The surface this binder covers is made mostly of loops on the target, with the end of a helix at one side. Much of it is greasy: proline, valine, leucine and alanine side chains form a shallow nonpolar patch. Around that patch sit charged residues, both acidic and basic, that can pair with opposite charges on a partner. The target is a thioredoxin family protein from Microbacteriaceae, and the binder is a minibinder of 71 residues. Structures and rankings alike were computed, resting on how a structure prediction model judged the interface; nothing was tested in the lab.

Target sequence: MTRDLTPVPTVEVLHIDECPGWRLAAAGVRLALSNLGRDDVPVGEVLISSADEAAVTAFAGSPTILVNGVDLFPSDGRTADLACRVYRSATGLAPSPGAEQIESALRARL

Starting binder sequence: GRRRRRKFKFRLTPEEREELKEMLKNNRDELVAATGDEELIDKLEAAIENDNDEEINRYLYILFSYYFAAQ

The two are predicted to dock like this:
């Protein structure tokens, strides 16, 4: 057993249930972590149900994926509004990042 | 239950609106095939042209619901 005490990062998927794509984002995060051999990284699905809750996080619309509280896909769109988010994909705009986008971003951040 | 579902908006930057416009133009045949709804595509294009935020949100929500069903 190593004595490395480096904290294990946390991943959170902030979501509003009514917005499309958040379930795919959560599934994509879990798949990406498995592919990276990082099943040790906890994943939370965090419901945002008020503007006050959005305001105390780095929420940028549903879904927002945070690694240690920092947006995995940085944008200038941080918001306290209860809003749905769009992501860029190979074919245009989508309601969630694709699984390969998530894995690539997590590889760079973890 | 009896509670009304809340409606939530997509917040599109001017750049994202332009990207959406290009997506609709460049992928029209695929989008019509995936949704079965050419009128939906026309309405969303018109909403963007008219800067009608309410219509953009309405039709984009519908398109995204079809988009994942077709993937």
């Amino acid at each position: 057993m190593t004595r490395d005490l480096t904290p294990v990062p946390t991943v959170e998927v902030l979501h509003i249930d009514e917005c499309p794509g958040w379930r795919l984002a959560a599934a994509g995060v879990r798949l990406a972590l498995s592919n990276l051999g990082r099943d040790d990284v906890p994943v939370g699905e965090v419901l945002i149900s008020s503007a006050d809750e959005a305001a105390v996080t780095a929420f940028a619309g549903s879904p927002t994926i945070l690694v240690n509280g920092v947006d995995l896909f940085p944008s200038d769109g941080r918001t306290a509004d209860l809003a749905c988010r769009v992501y860029r994909s190979a074919t245009g705009l989508a309601p969630s990042p694709g699984a390969e986008q998530i894995e690539s971003a997590l590889r760079a951040r973890l | 239950g009896r509670r009304r579902r809340r409606k939530f908006k997509f917040r599109l930057t001017p750049e994202e609106r332009e990207e959406l416009k290009e997506m609709l133009k460049n992928n029209r045949d695929e989008l019509v095939a995936a949704t079965g709804d050419e009128e939906l595509i026309d309405k969303l294009e018109a909403a963007i042209e008219n800067d009608n935020d309410e219509e953009i949100n309405r039709y984009l929500y519908i398109l995204f619901s079809y988009y994942f069903a077709a993937q």

In the starting model, the binder's first loop ran along the target. Its Phe8 lay against the target's Ile16, Glu18 and Leu82, its Phe10 against Pro20, Cys84 and Val86, and its Arg11 formed a salt bridge with Asp81. From the binder's first helix, Glu19 paired with the target's Arg88, and Met23 sat on Gly92 and Leu93. From its third helix, Phe64 reached into the nonpolar patch formed by Pro20, Val86, Leu93, Ala94 and Pro95. This design was the first incumbent, the design each new mutant had to outrank.

## Mutant 1: position 6

The mutation was alanine in place of Arg6, in the binder's first loop. The arginine made only light contact with the target's Glu18 and Leu82. The mutant ranked level with the incumbent, which stayed. Ala6 rested against Leu82, so a small nonpolar side chain probably served about as well here as a long charged one that was hardly engaged.

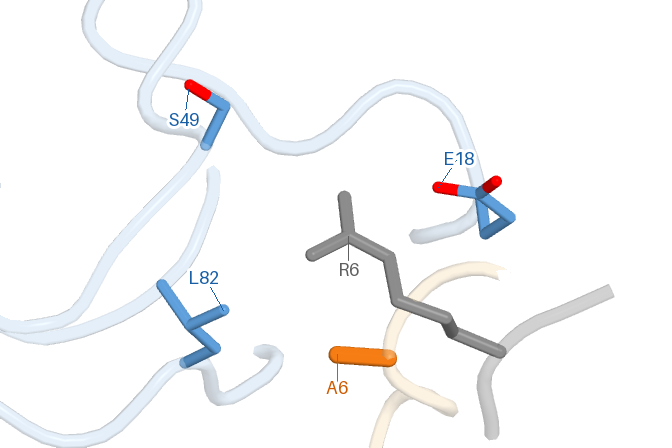
Alanine in place of Arg6, near the target's Glu18, Ser49 and Leu82; the old side chain is gray, the new one orange and the target's residues blue. Each close-up shows one of several predicted models, with close polar atoms joined by dashes; only those that persist from model to model count as bonds in the text.

## Mutant 2: position 27

Here the mutation was threonine in place of Asn27, on the first helix. The asparagine side chain had hydrogen-bonded to the backbone of the target's Thr91. No real change in rank followed, and the incumbent was kept. Thr27 made no lasting contact with the target, which suggests that the lost hydrogen bond had added little to the predicted binding.

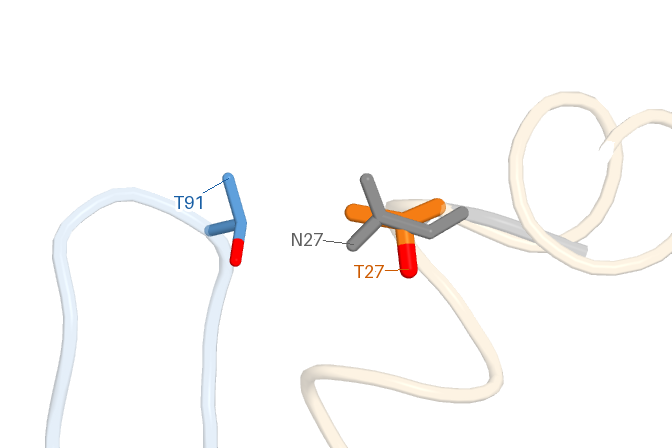
Threonine in place of Asn27, near the target's Thr91.

## Mutant 3: positions 10 and 60

Two mutations came together: valine in place of Phe10 in the first loop, and arginine in place of Leu60 on the third helix. Phe10 lay against the target's Pro20, Cys84 and Val86, while Leu60 only grazed Val86. This mutant ranked far lower, and the incumbent stayed. The model could not place the binder with any confidence, so there were no new contacts to read. A smaller side chain at 10 and a new charge at 60 are both plausible causes, and this mutant could not separate them.

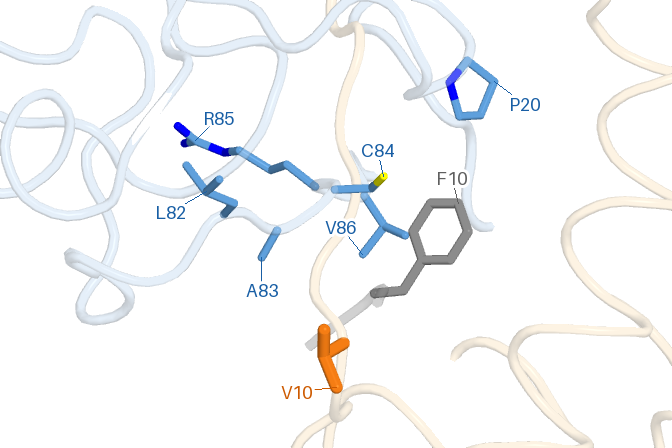
Valine in place of Phe10, laid onto the earlier design's pose, near the target's Pro20, Leu82, Ala83, Cys84, Arg85 and Val86.

## Mutant 4: positions 8 and 11

Both mutations fell in the first loop: valine in place of Phe8, and isoleucine in place of Arg11. Phe8 covered the target's Ile16, Glu18 and Leu82; Arg11 held its salt bridge with Asp81 and lay against Ala83. The pair ranked higher and became the new incumbent. Val8 now touched Glu18 and Cys84. Ile11 sat against Thr79 and Ala83, and its backbone hydrogen-bonded to the backbone of Cys84. A nonpolar side chain at 11 may suit Ala83 better than a charged one, though the share of each mutation is unknown.

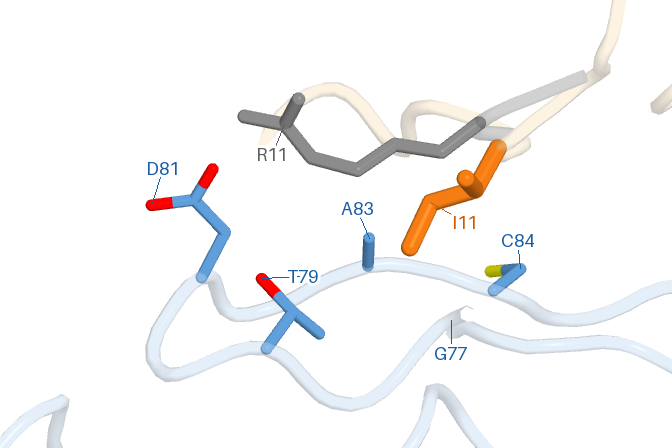
Isoleucine in place of Arg11, near the target's Gly77, Thr79, Asp81, Ala83 and Cys84.

## Mutant 5: position 10

This mutant carried valine in place of Phe10 by itself. In the incumbent, Phe10 rested on the target's Pro20 and Cys84. The rank dropped far below the incumbent's, which was kept, and again the binder had no trustworthy placement. Valine is smaller and has no aromatic ring, so it probably left part of this surface unfilled. The mutation was enough for a large drop without any change at Leu60, whose part in Mutant 3 remains open.

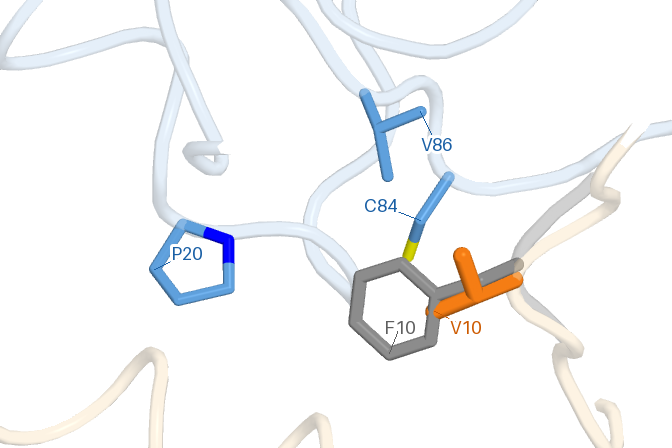
Valine in place of Phe10, near the target's Pro20, Cys84 and Val86.

## Mutant 6: position 19

The mutation was tryptophan in place of Glu19, on the first helix. The glutamate formed a salt bridge with the target's Arg88 and also lay along Leu93. The two designs ranked about equal, so the incumbent remained. Trp19 still covered Arg88 and Leu93, but the salt bridge was gone, as was a second one between the binder's Glu16 and Arg88. Tyr61 gained a side-chain hydrogen bond to the backbone of Glu18. The broad aromatic surface may have made up for the lost charge pairing.

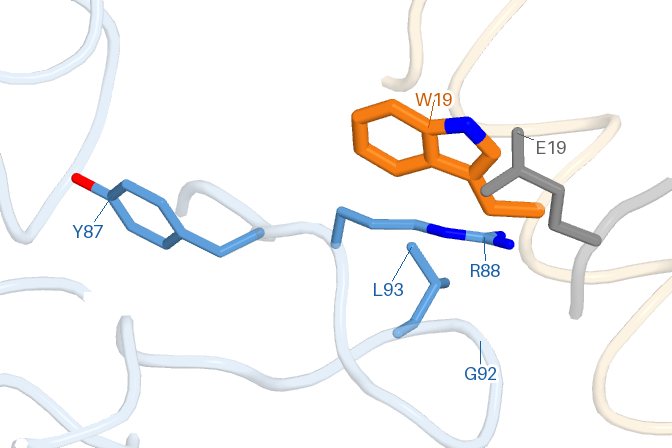
Tryptophan in place of Glu19, near the target's Tyr87, Arg88, Gly92 and Leu93.

## Mutant 7: positions 6, 16 and 64

Three mutations were combined: phenylalanine in place of Arg6, serine in place of Glu16, and aspartate in place of Phe64. Arg6 made slight contact with the target's Glu18 and Leu82. Glu16 touched Val86 and paired with Arg88, and Phe64 filled the patch of Pro20, Val86, Leu93, Ala94 and Pro95. The result ranked far lower, leaving the incumbent in place, and the pose was not reliable. A negative charge facing that nonpolar patch is a likely contributor, but the three mutations were never separated.

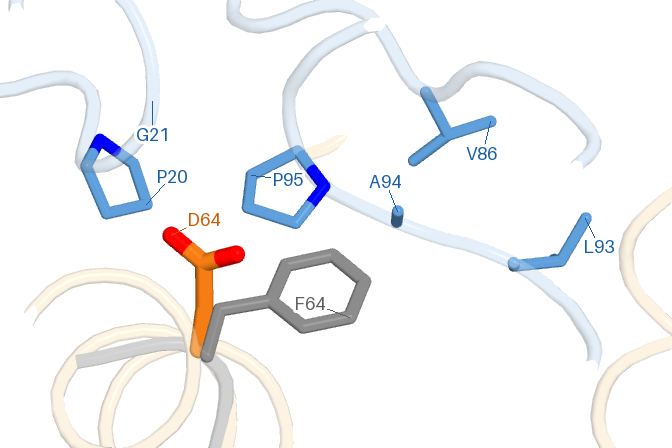
Aspartate in place of Phe64, laid onto the earlier design's pose, near the target's Pro20, Gly21, Val86, Leu93, Ala94 and Pro95.

## Mutant 8: positions 15, 16 and 19

Three glutamates on the first helix changed at once: glutamine in place of Glu15, leucine in place of Glu16, and glutamine in place of Glu19. Glu15 came only near the target's Arg88, while Glu16 and Glu19 both formed salt bridges with it. The mutant ranked lower, and the incumbent stayed. Leu16 kept its contact with Val86 and Gln19 its contact with Leu93, but both salt bridges were lost. Removing all three negative charges near Arg88 may have hurt. Mutant 6 lost the same salt bridges without dropping, however, so that can only be part of the story.

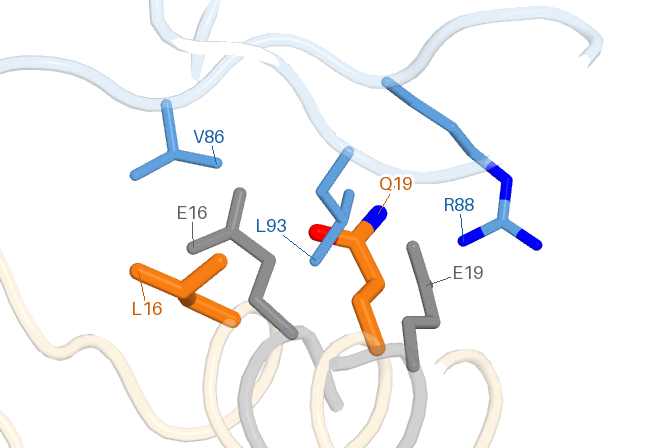
Leucine in place of Glu16 and glutamine in place of Glu19, near the target's Val86, Arg88 and Leu93.

## Mutant 9: positions 15 and 23

Proline in place of Glu15 was paired with alanine in place of Met23, both on the first helix. Glu15 scarcely met the target's Arg88; Met23 sat on Gly92 and Leu93. Together they ranked lower, so the incumbent held. Ala23 made only faint contact with the same two residues, and Phe64 lost its contact with Pro20. Alanine's smaller size may have weakened the packing, but proline also fits poorly inside a helix, and the two effects cannot be told apart.

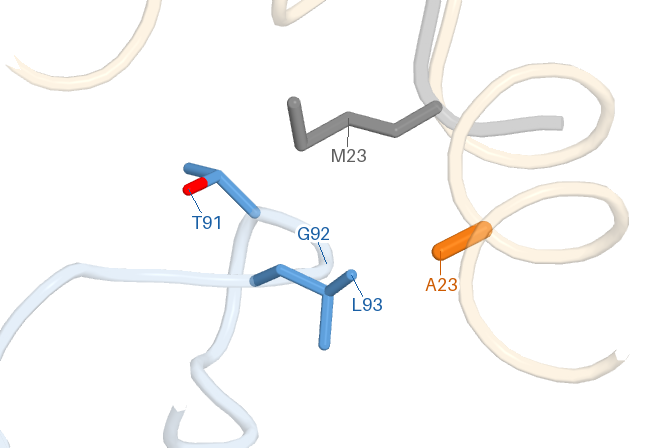
Alanine in place of Met23, near the target's Thr91, Gly92 and Leu93.

## Mutant 10: positions 6 and 20

The mutations were tyrosine in place of Arg6 and threonine in place of Leu20. Arg6 lightly met the target's Glu18 and Leu82, and Leu20, on the first helix, lightly met Leu93. The incumbent survived, as this mutant ranked lower. Tyr6 settled against Leu82, and Thr20 touched Leu93 no more than leucine had. The salt bridge between Glu16 and Arg88 disappeared. Threonine's polar group beside Leu93 is one possible cause, but the change at 6 could also have mattered.

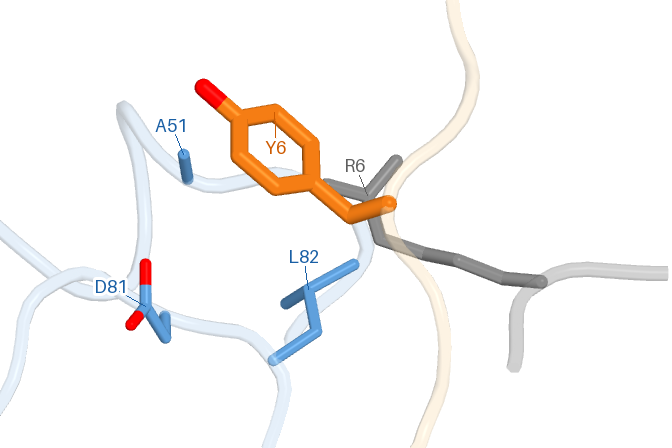
Tyrosine in place of Arg6, with the old binder laid onto the new pose, near the target's Ala51, Asp81 and Leu82.

## Mutant 11: positions 12, 51 and 57

Methionine in place of Leu12 came with glycine in place of Asp51 and aspartate in place of Asn57. Leu12, in the first loop, lay against the target's Val86. Asp51, in a later loop, and Asn57, on the third helix, had no steady contact with the target. The trio ranked higher and became the incumbent. Met12 still met Val86, and positions 51 and 57 still touched nothing on the target. The contacts do not explain the gain.

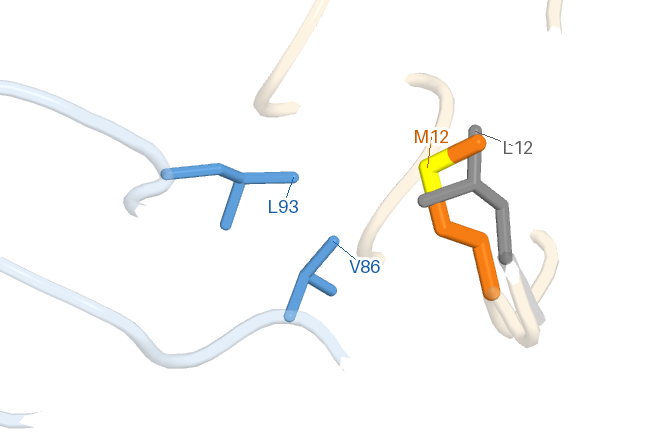
Methionine in place of Leu12, near the target's Val86 and Leu93.

## Mutant 12: position 68

Tyrosine in place of Phe68, on the third helix, was the only mutation. Phe68 rested on the target's Pro95. In rank there was nothing to choose between the two, and the incumbent was kept. Tyr68 met Leu24, Ala94 and Pro95, and the binder's Arg6 formed a salt bridge with Glu18. Tyrosine keeps the aromatic ring, which may be why so little changed.

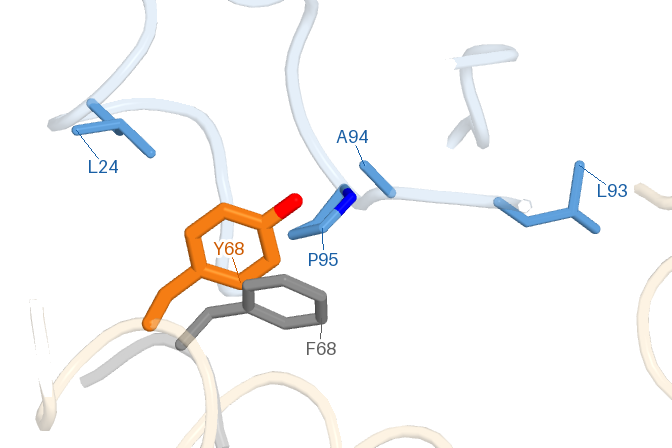
Tyrosine in place of Phe68, near the target's Leu24, Leu93, Ala94 and Pro95.

## Mutant 13: position 45

This mutation, isoleucine in place of Glu45, lay on the second helix, away from the target. The glutamate had no steady contact there. Even so, the mutant ranked far lower, and the incumbent stayed. Ile45 touched nothing on the target either, while Arg6 gained a salt bridge with Glu18. Nothing in the contacts accounts for the fall.

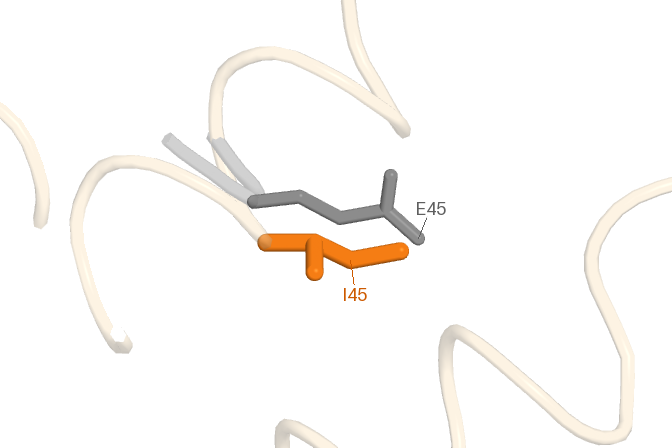
Isoleucine in place of Glu45, with no target residue close enough to be drawn.

## Mutant 14: positions 9 and 11

Leucine in place of Lys9 was joined by valine in place of Ile11, both in the first loop. Lys9 formed a salt bridge with the target's Asp81 and lay against Ala83; Ile11 met Thr79 and Ala83. Both residues also hydrogen-bonded, backbone to backbone, with Cys84. The double mutant fell far down the ranking, and the incumbent remained. The backbone hydrogen bonds survived, but the salt bridge and the side-chain contacts did not. Leucine carries no charge to pair with Asp81, which may explain part of the loss; valine's smaller size may explain some too.

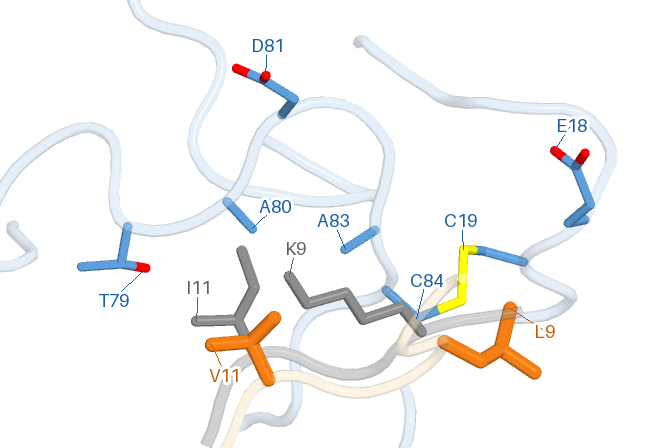
Leucine in place of Lys9 and valine in place of Ile11, near the target's Glu18, Cys19, Thr79, Ala80, Asp81, Ala83 and Cys84.

## Mutant 15: position 20

The mutation was lysine in place of Leu20, on the first helix, where the leucine made slight contact with the target's Leu93. It ranked far lower, the incumbent was kept, and the model gave no dependable placement. A positive charge is a poor neighbor for nonpolar Leu93, which is the likeliest reading.

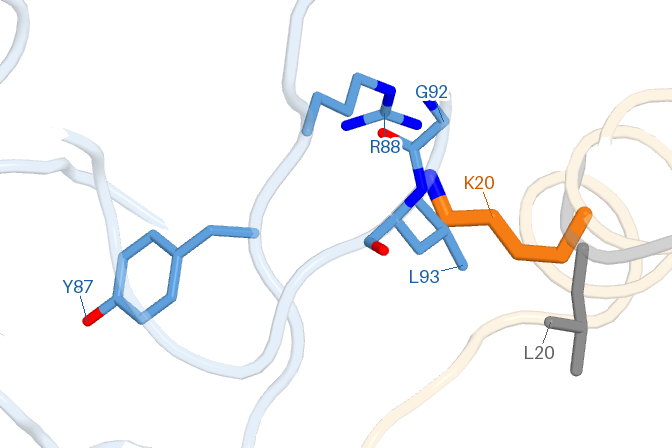
Lysine in place of Leu20, laid onto the earlier design's pose, near the target's Tyr87, Arg88, Gly92 and Leu93.

## Mutant 16: position 10

Asparagine in place of Phe10 tested the first loop again. Phe10 still rested on the target's Pro20 and Cys84. Far below the incumbent was where this mutant ranked, so nothing was carried forward, and its pose could not be trusted. Asparagine is both smaller and polar, a probable mismatch for a site that a large aromatic ring had covered.

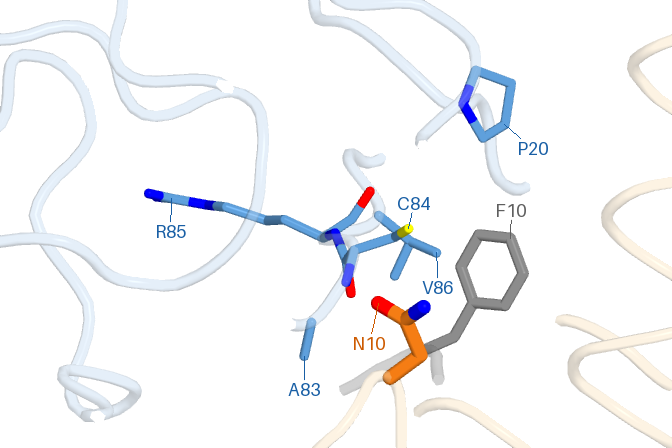
Asparagine in place of Phe10, laid onto the earlier design's pose, near the target's Pro20, Ala83, Cys84, Arg85 and Val86.

## Mutant 17: positions 16, 63 and 65

Isoleucine in place of Glu16 came with phenylalanine in place of Leu63 and valine in place of Ser65. Glu16 touched the target's Val86 and paired with Arg88; Leu63 and Ser65, on the third helix, had no steady contact. This set ranked higher and became the incumbent. Ile16 lay against Val86 and Leu93, Phe63 stayed clear of the target, and Val65 just reached Pro20. A nonpolar side chain at 16 suits Val86 and Leu93, and may have outweighed the lost salt bridge, but the other two mutations could share the credit.

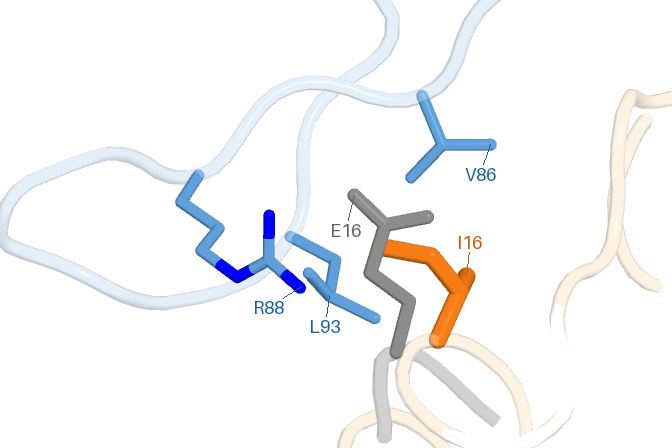
Isoleucine in place of Glu16, near the target's Val86, Arg88 and Leu93.

## Mutant 18: position 68

Valine in place of Phe68 was made alone. The phenylalanine lay against the target's Ala94 and Pro95. The mutant ranked higher and took over as the incumbent. Val68 itself made only light contact with Pro20, Leu24 and Pro95, but the neighboring Tyr67 now met Ala94 and Pro95, and Arg6 formed a salt bridge with Glu18. The smaller side chain may have left room for Tyr67 to do this work.

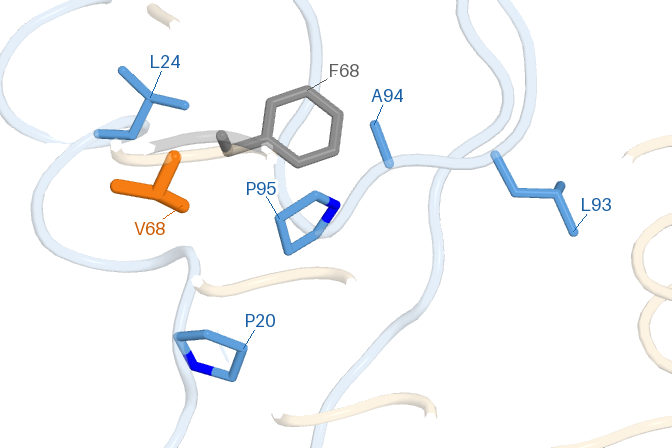
Valine in place of Phe68, near the target's Pro20, Leu24, Leu93, Ala94 and Pro95.

## Mutant 19: position 17

Leucine in place of Arg17 sat on the first helix, where the arginine had no steady contact with the target. The ranking hardly moved, and the incumbent stayed. Leu17 made no steady contact either, which fits a position that takes no direct part in the interface.

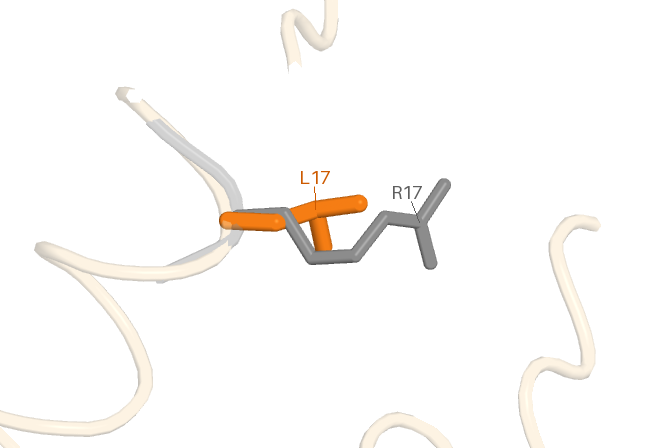
Leucine in place of Arg17, with no target residue close enough to be drawn.

## What this target wants from a binder

Mutant 18 finished as the best design, ranked far higher than the starting one, with an interface the model placed confidently.

Final binder sequence: GRRRRRKVKFIMTPEIREELKEMLKNNRDELVAATGDEELIDKLEAAIENGNDEEIDRYLYIFFVYYVAAQ

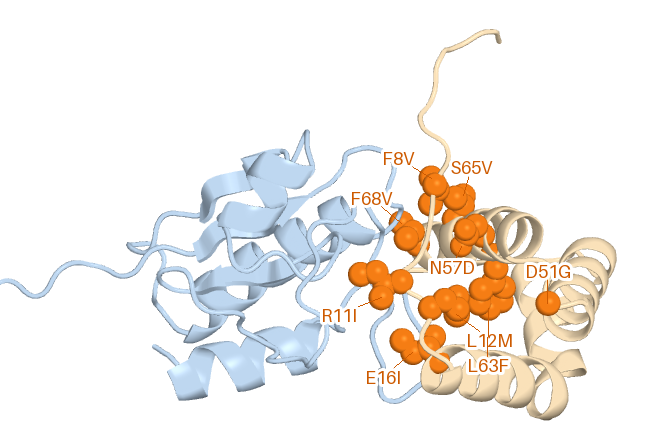
The whole final complex, with the target in pale blue, the binder in pale orange and the side chains that differ from the start shown as orange spheres.

The predictions favor a large aromatic side chain at binder position 10, over the target's Pro20, Cys84 and Val86. Valine and asparagine there each brought a large drop on their own. Phe64 covers the neighboring patch of Pro20, Val86, Leu93, Ala94 and Pro95, and is best left nonpolar, though its one replacement, aspartate, came with other mutations.

On the first helix, position 20 should stay nonpolar beside Leu93: lysine alone was very costly, and threonine was in a mutant that ranked lower. Position 16 accepted isoleucine in a mutant that ranked higher, yet leucine there was in one that ranked lower, so its neighbors seem to matter. Glu19 can pair with Arg88, but tryptophan did as well. Met23 is worth keeping, with the doubt that alanine was tried only beside a proline.

In the first loop, isoleucine at 11 and lysine at 9 look like the safer choices, the first for contact with Ala83 and the second for its charge near Asp81. Both readings rest on combined mutations. At position 68, valine outranked phenylalanine, while tyrosine only matched it, so a bigger side chain is not always better.

The main things to avoid are small or polar replacements at 10 and a charge facing the nonpolar patch. Distance from the target is no guarantee of safety either: isoleucine in place of Glu45 ranked far lower without touching the target at all.